Side-chain changes in a minibinder against a bacterial acetyltransferase

The target was the bacterial [ribosomal protein bS18]-alanine N-acetyltransferase: MLPEHLDEVLKIEEVSFPSPWKKQTYLNELLFNNFAHYFVCMLKGSVIGYMGMWIVIDEGHITTIAVAPEYRGKRIAEKMLNFAADYAKKWGAVKLVLEVRVSNLSAQKLYRRMGFKNIGIRKEYYSDSREDAIVMLKPIGNIDEEN

The starting binder had 74 residues: MSPEERRREEIRQRLLPIAIAMLLKLMAQGYRPYEATFQKAKRETDLTGEERRNWEDLRRGVYGWVRRNYGEFR

The two are predicted to dock like this:
């Protein structure tokens, strides 16, 4: 993700989250947060999805993930999560972690299908609604069919 | 909490700011805050045997510190 992508990213952001991040928030992450890694999914020169994570030591923490509405249900989020796992593992991460709203059943189902497990709850995590978050963890590494 | 667990927690509380300072020092030298850099920080810190045994348990404290200090940019 580059600053030049942010206008398209913000269009997706506005329709994807109850409390959308501002352009300055993304700029701070891109330019000044050495833990942060942000990616865009491109199709024919257009941004169709994006994600971000912090890599801290052995943990990749997914901070945001969104798909443009017209591209939802096409497994774009799955492809981005697989990319995130491979990228984090390349730099020594052994797990991915994320938060998800207790009401967001479809996202929870996707994350379970992708190998994430519920490991706890953060009370009143989402400031917009004071909704609790489920914390989910996916082990990443040489976890293949042979093991 | 057992006396052993209190002792380990006291060691981790003392070591945590040292580990963070070493990680930030390495990051200022161009290292990314990856697992390899955390292990380099361990090697470059003058640790007792007891302190060295507790280094690996500092990860959770480092995660918490990062979230508190960078979370306002989410």

The site centred on target residues W54 to E59 and the loop carrying N33, N34 and F35. The binder's F38, R59 and V62 gathered around target I57, whose backbone hydrogen-bonded with binder P33 and E35. Nearby, binder Y34 rested against target H37, I55 and W91.

All structures were computed, and all outcomes came from evaluating those predicted interfaces rather than from measurement. Each trial altered the best binder so far, called the template.

Trial 1 was D57S+Y70Q. Binder D57 had no consistent partner, while Y70, just past the third helix, lay against target N33, F35 and W54. The modelled interaction got stronger, and this became the template. S57 stayed free and Q70 kept only target W54, so the contacts did not explain the gain.

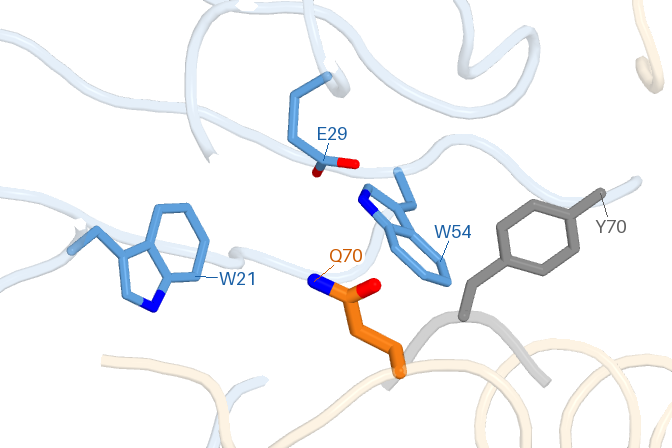
Y70Q near target W21, E29 and W54, with the old binder laid onto the new pose, the old side chain gray, the new orange and the target blue. Throughout, dashed lines are the polar contacts of just the one model drawn; some don't hold up in repeat predictions, and the text doesn't count them.

Trial 2, E72I, replaced a tail glutamate that touched target Y125 and Y126 and hydrogen-bonded to S127, close to the like-charged D128. Predicted strength hardly moved, and the template stayed. I72 lay instead against target W21, E29 and W54, perhaps trading polar contacts for nonpolar ones of similar worth.

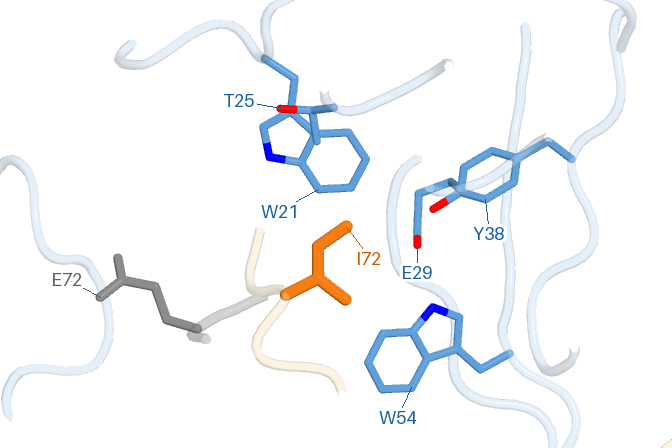
E72I near target W21, E29 and W54, with the old binder laid onto the new pose.

In trial 3, F38N removed a second-helix ring that leaned on target I57. The modelled interaction became much weaker, and the change was dropped. No reliable complex emerged, plausibly because a small polar amide could not cover that hydrophobic isoleucine.

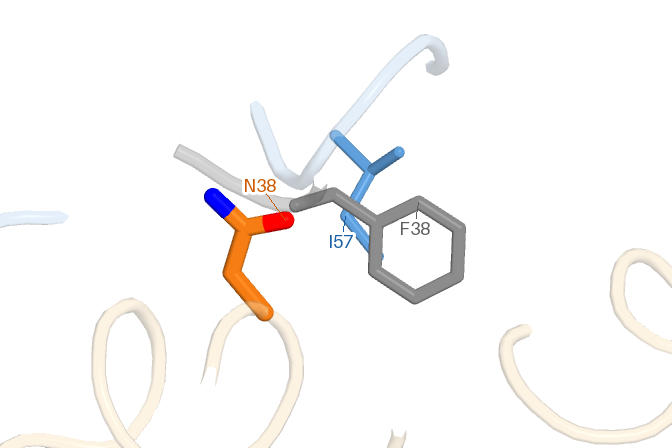
F38N beside target I57.

Trial 4 was R32S+Y63I. The binder's loop residue R32 hydrogen-bonded to the backbone of target N34, and Y63, on the third helix, covered target V56, E59 and K95 while bonding to D58. The pair greatly weakened the modelled interaction and was discarded. The binder's placement became uncertain. Isoleucine lacks tyrosine's reach and hydroxyl, though either change could have been responsible.

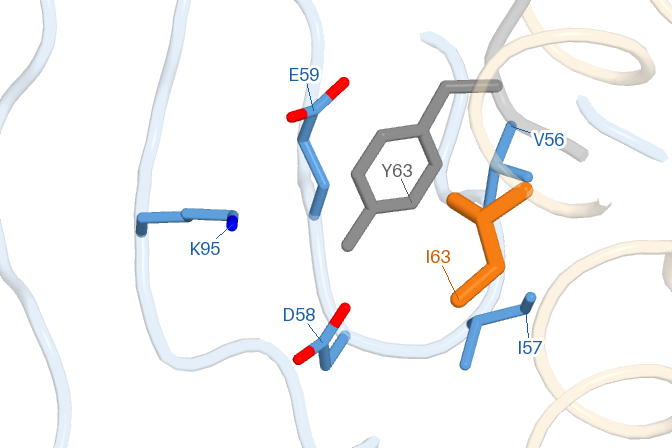
Y63I laid onto the earlier pose, near target V56, D58, E59 and K95.

Trial 5 combined F38L+R67M. Binder F38 touched target I57, while R67, on the third helix, formed a salt bridge with target E99 and a hydrogen bond with Y125. A far weaker modelled interaction left the template in place. With no dependable structure, reduced hydrophobic cover and the lost charge both remained possible causes.

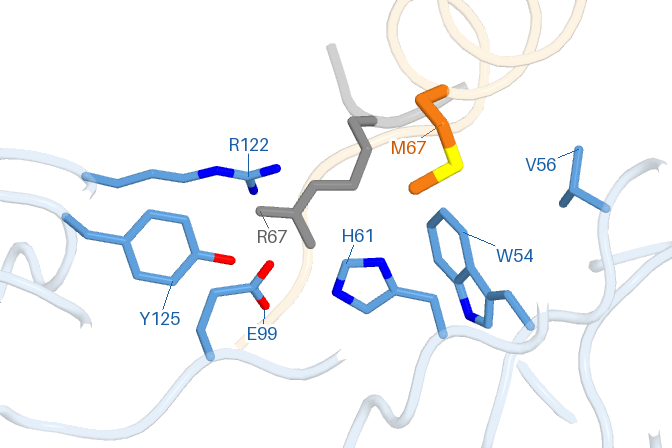
R67M near target E99, R122 and Y125.

Trial 6, Q70L+G71F, altered a glutamine resting on target W54 and a glycine grazing target Y125. The modelled interaction weakened, and neither change was kept. L70 reached target F35 and W54, and F71 met W54 and T63. That added packing did not explain the decline, although the tail may have needed glycine's flexibility.

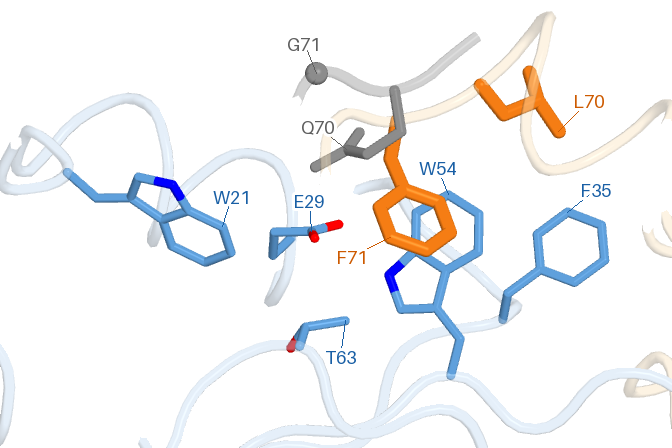
Q70L+G71F near target F35, W54 and T63.

Trial 7 was Q70F+E72D+R74M. Binder Q70 touched target W54, and E72 lay along target Y125 to S127. The terminal R74 paired with target E13 and lay against F17, W21 and T64. The modelled interaction was much weaker, so the template stood. The variant could not be placed reliably, and no single change could be blamed.

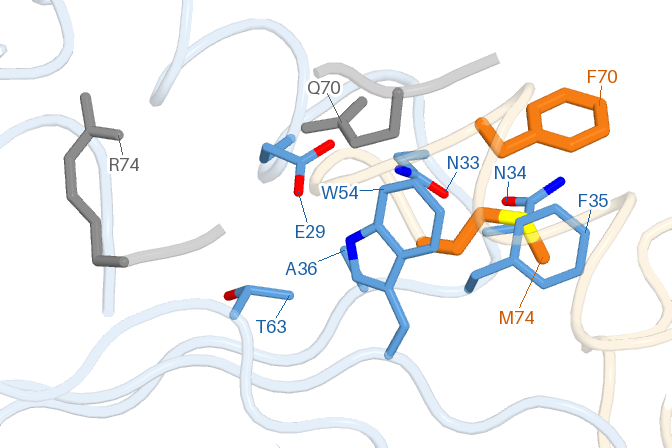
Q70F+R74M laid onto the earlier pose, near target F35, W54 and T63.

In trial 8, F73P replaced a tail ring lying on target W54, H61 and T63. This strengthened the modelled interaction and was carried forward. Proline kept those partners and the backbone hydrogen bond to target Y125, while binder R74 gained a backbone bond to target Y126. Proline's rigidity may have steadied the tail.

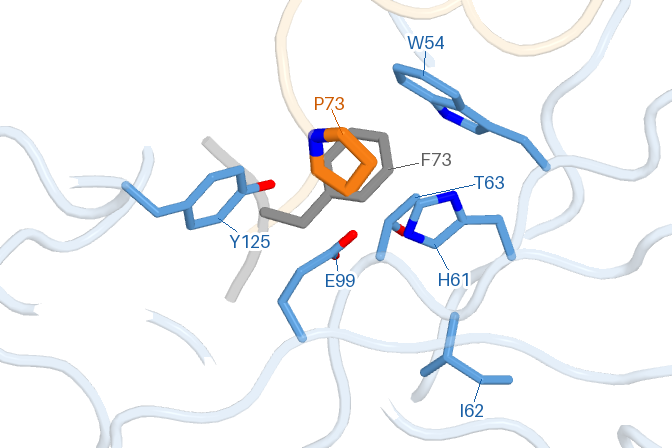
F73P near target W54, H61, T63 and Y125.

Trial 9 was E35Q+E56N+Q70Y. Binder E35, on the second helix, touched target I57 and G92 near the acidic D58. Binder E56 had no regular partner, and Q70 by now met target N33, F35 and W54. The modelled interaction grew stronger, and all three entered the template. Q35 kept the backbone bond to target I57, N56 brushed target E146, and Y70 covered the same patch as the glutamine. Less charge repulsion may have helped. Since gains had accompanied both removing and restoring Y70, its own contribution stayed unclear.

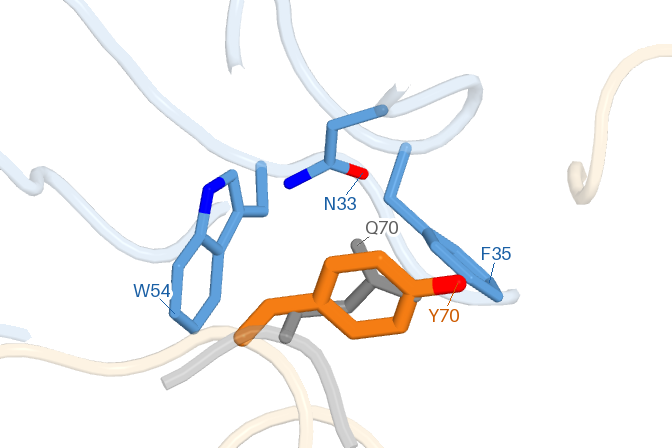
Q70Y near target N33, F35 and W54.

Trial 10 brought M27E+R67S+Y70I. Binder M27, on the first helix, shared target F35 with Y70 and also touched target N34. Binder R67 lay against target W54 and R122 and paired with E99. The modelled interaction weakened sharply, and the set was dropped. No trustworthy pose remained. A charge beside target F35 could have been costly, as could the smaller side chains.

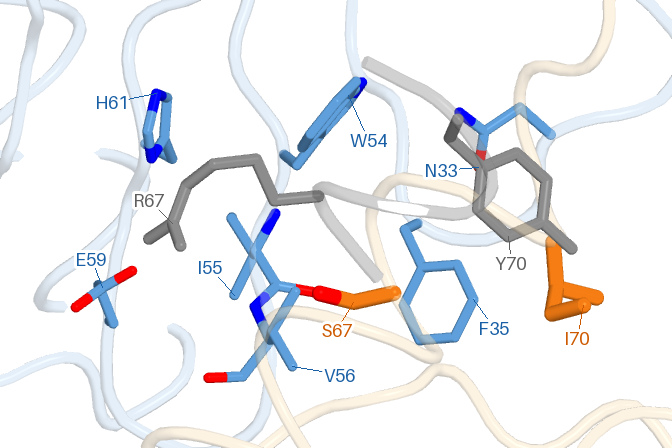
R67S+Y70I laid onto the earlier pose, near target N33, F35, W54 and H61.

Trial 11 was P33L+R59T+Y63R. Binder P33 touched target F35, R59 formed salt bridges from the third helix to target D58 and D144, and Y63 spanned target V56, E59 and K95. Predicted binding was far weaker, and the template held. The arrangement was unresolved, possibly because several supports around the central target loop changed together.

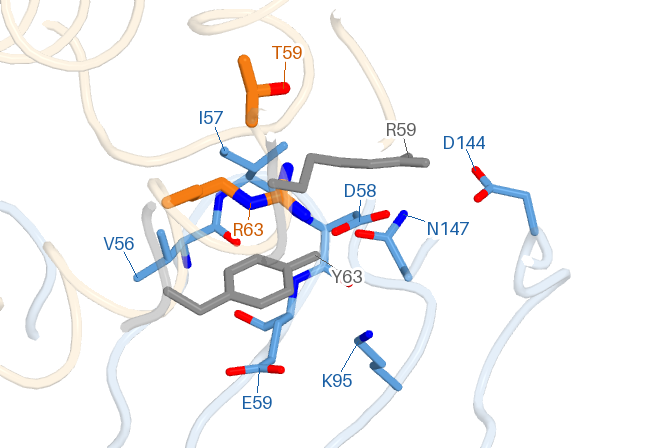
R59T+Y63R laid onto the earlier pose, near target V56, D58, E59 and D144.

Trial 12, E72L, changed a glutamate that now only skimmed target W21 and T25. The modelled interaction became much stronger, making this the template. L72 settled among target W21, E29, W54 and T63, and binder P73 shifted onto target W21 and T25. Leucine probably suited the tryptophans and avoided a like charge beside target E29. Isoleucine had reached similar partners without a gain, perhaps because of its shape, or because the glutamate in that earlier template had more to lose.

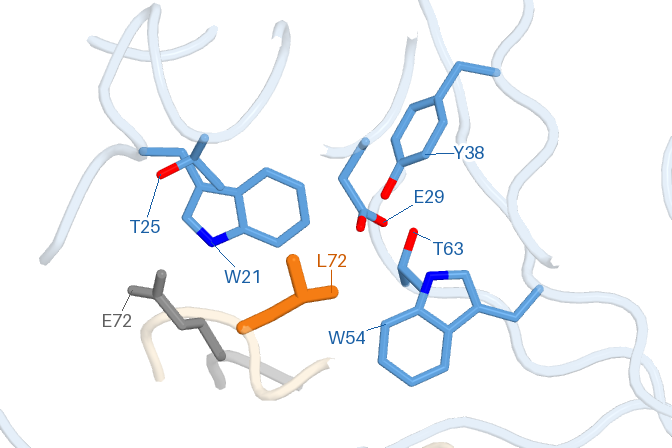
E72L near target W21, E29, W54 and T63.

Trial 13 was M27T+V62I+R74M. Binder M27 touched target N34 and F35, V62 on the third helix met target I57, and R74 now lay along target Y125 to S127. The modelled interaction came out weaker, and the variant was set aside. I62 and M74 largely kept their predecessors' contacts, but T27 merely grazed target N34. Lost cover on target F35 was one plausible cause.

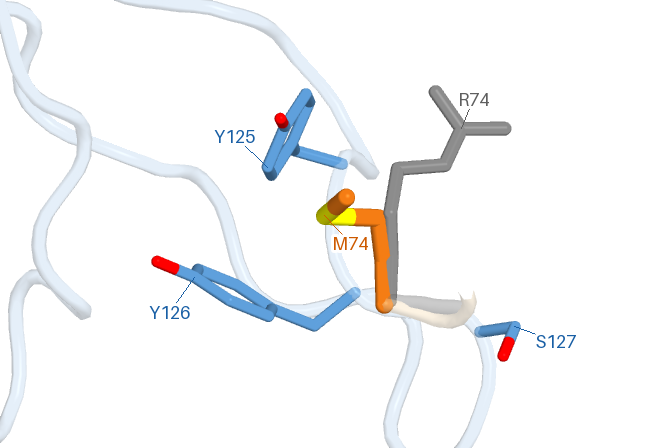
R74M beside target Y125, Y126 and S127.

In trial 14, Q35M replaced a glutamine touching target I57 and D58. The modelled interaction was essentially unchanged, and the template kept glutamine. Methionine made the same contacts, including the backbone bond to target I57, suggesting that the side-chain amide mattered little.

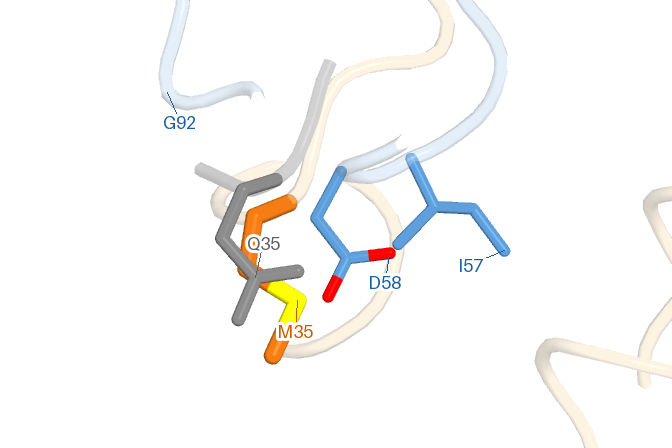
Q35M near target I57, D58 and G92.

Trial 15, L72W, exchanged the leucine seated among target W21, E29, W54 and T63. The result was a much weaker modelled interaction, so leucine stayed. Tryptophan left target W21 and E29, reached H61 and hydrogen-bonded to Y125, while binder M27, Y63 and Y70 each lost contact with a partner. The ring was probably too bulky for leucine's niche.

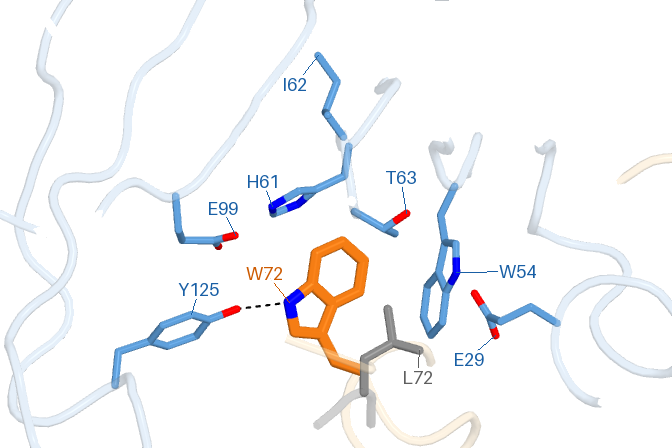
L72W near target W54, H61, T63 and Y125.

Trial 16, R32M+L72F, changed that same leucine and an arginine now hydrogen-bonded to target H37. The modelled interaction weakened greatly, and both were rejected. M32 only brushed target N34 and H37, while F72 lay on target W54, H61 and T63. The resemblance to tryptophan suggested another poor fit, though the lost hydrogen bond may have contributed.

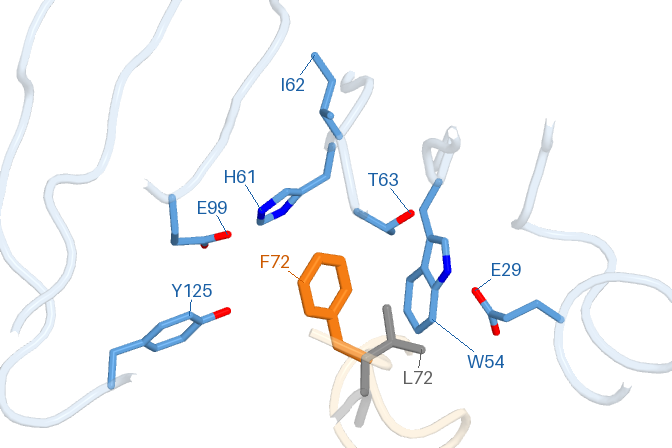
L72F near target W54, H61 and T63.

Trial 17 was R59L+V66I, both on the third helix. Binder R59 paired with target D58 and D144, and V66 nestled against target F35, W54 and V56. Predicted binding was much weaker, and the template was retained. No credible pose was available, leaving lost salt bridges and crowding at binder position 66 as possible reasons.

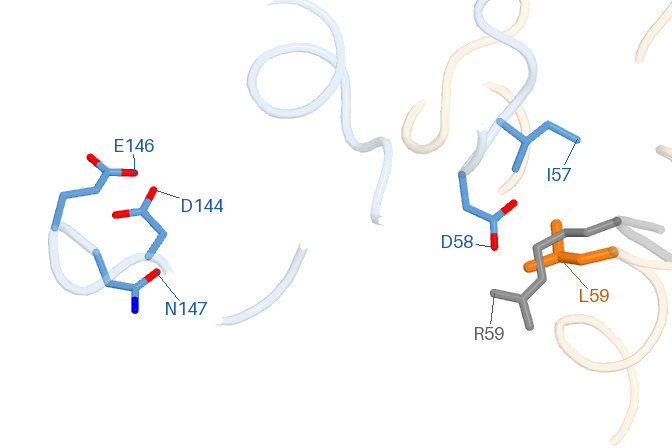
R59L near target I57, D58 and D144.

The best design overall carried E35Q+E56N+D57S+E72L+F73P, and its modelled interaction was far stronger than that of the start: MSPEERRREEIRQRLLPIAIAMLLKLMAQGYRPYQATFQKAKRETDLTGEERRNWNSLRRGVYGWVRRNYGLPR

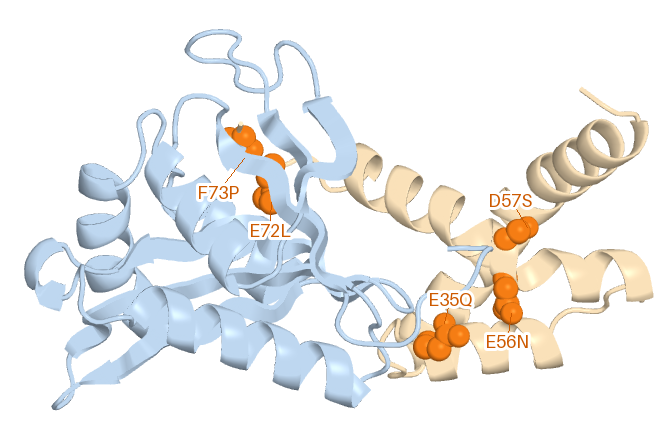
The whole final complex, with the target pale blue, the binder pale orange and side chains that differ from the start as orange spheres.

The predictions favored a binder that gripped target I57 with backbone hydrogen bonds from positions 33 and 35 and hydrophobic cover from F38 and V62. Binder position 35 accepted either neutral glutamine or methionine. Binder R59 and Y63 supplied a positive charge and an aromatic hydrogen-bond donor near target D58, while binder M27, V66 and Y70 covered target F35, although these residues were tested only in combined changes.

In the binder's tail, the predictions most clearly favored leucine at 72, against target W21 and W54, followed by proline at 73. They argued against aromatic bulk at 72, a small polar residue at 38 and, less certainly, removing the arginines at 32, 59 and 67.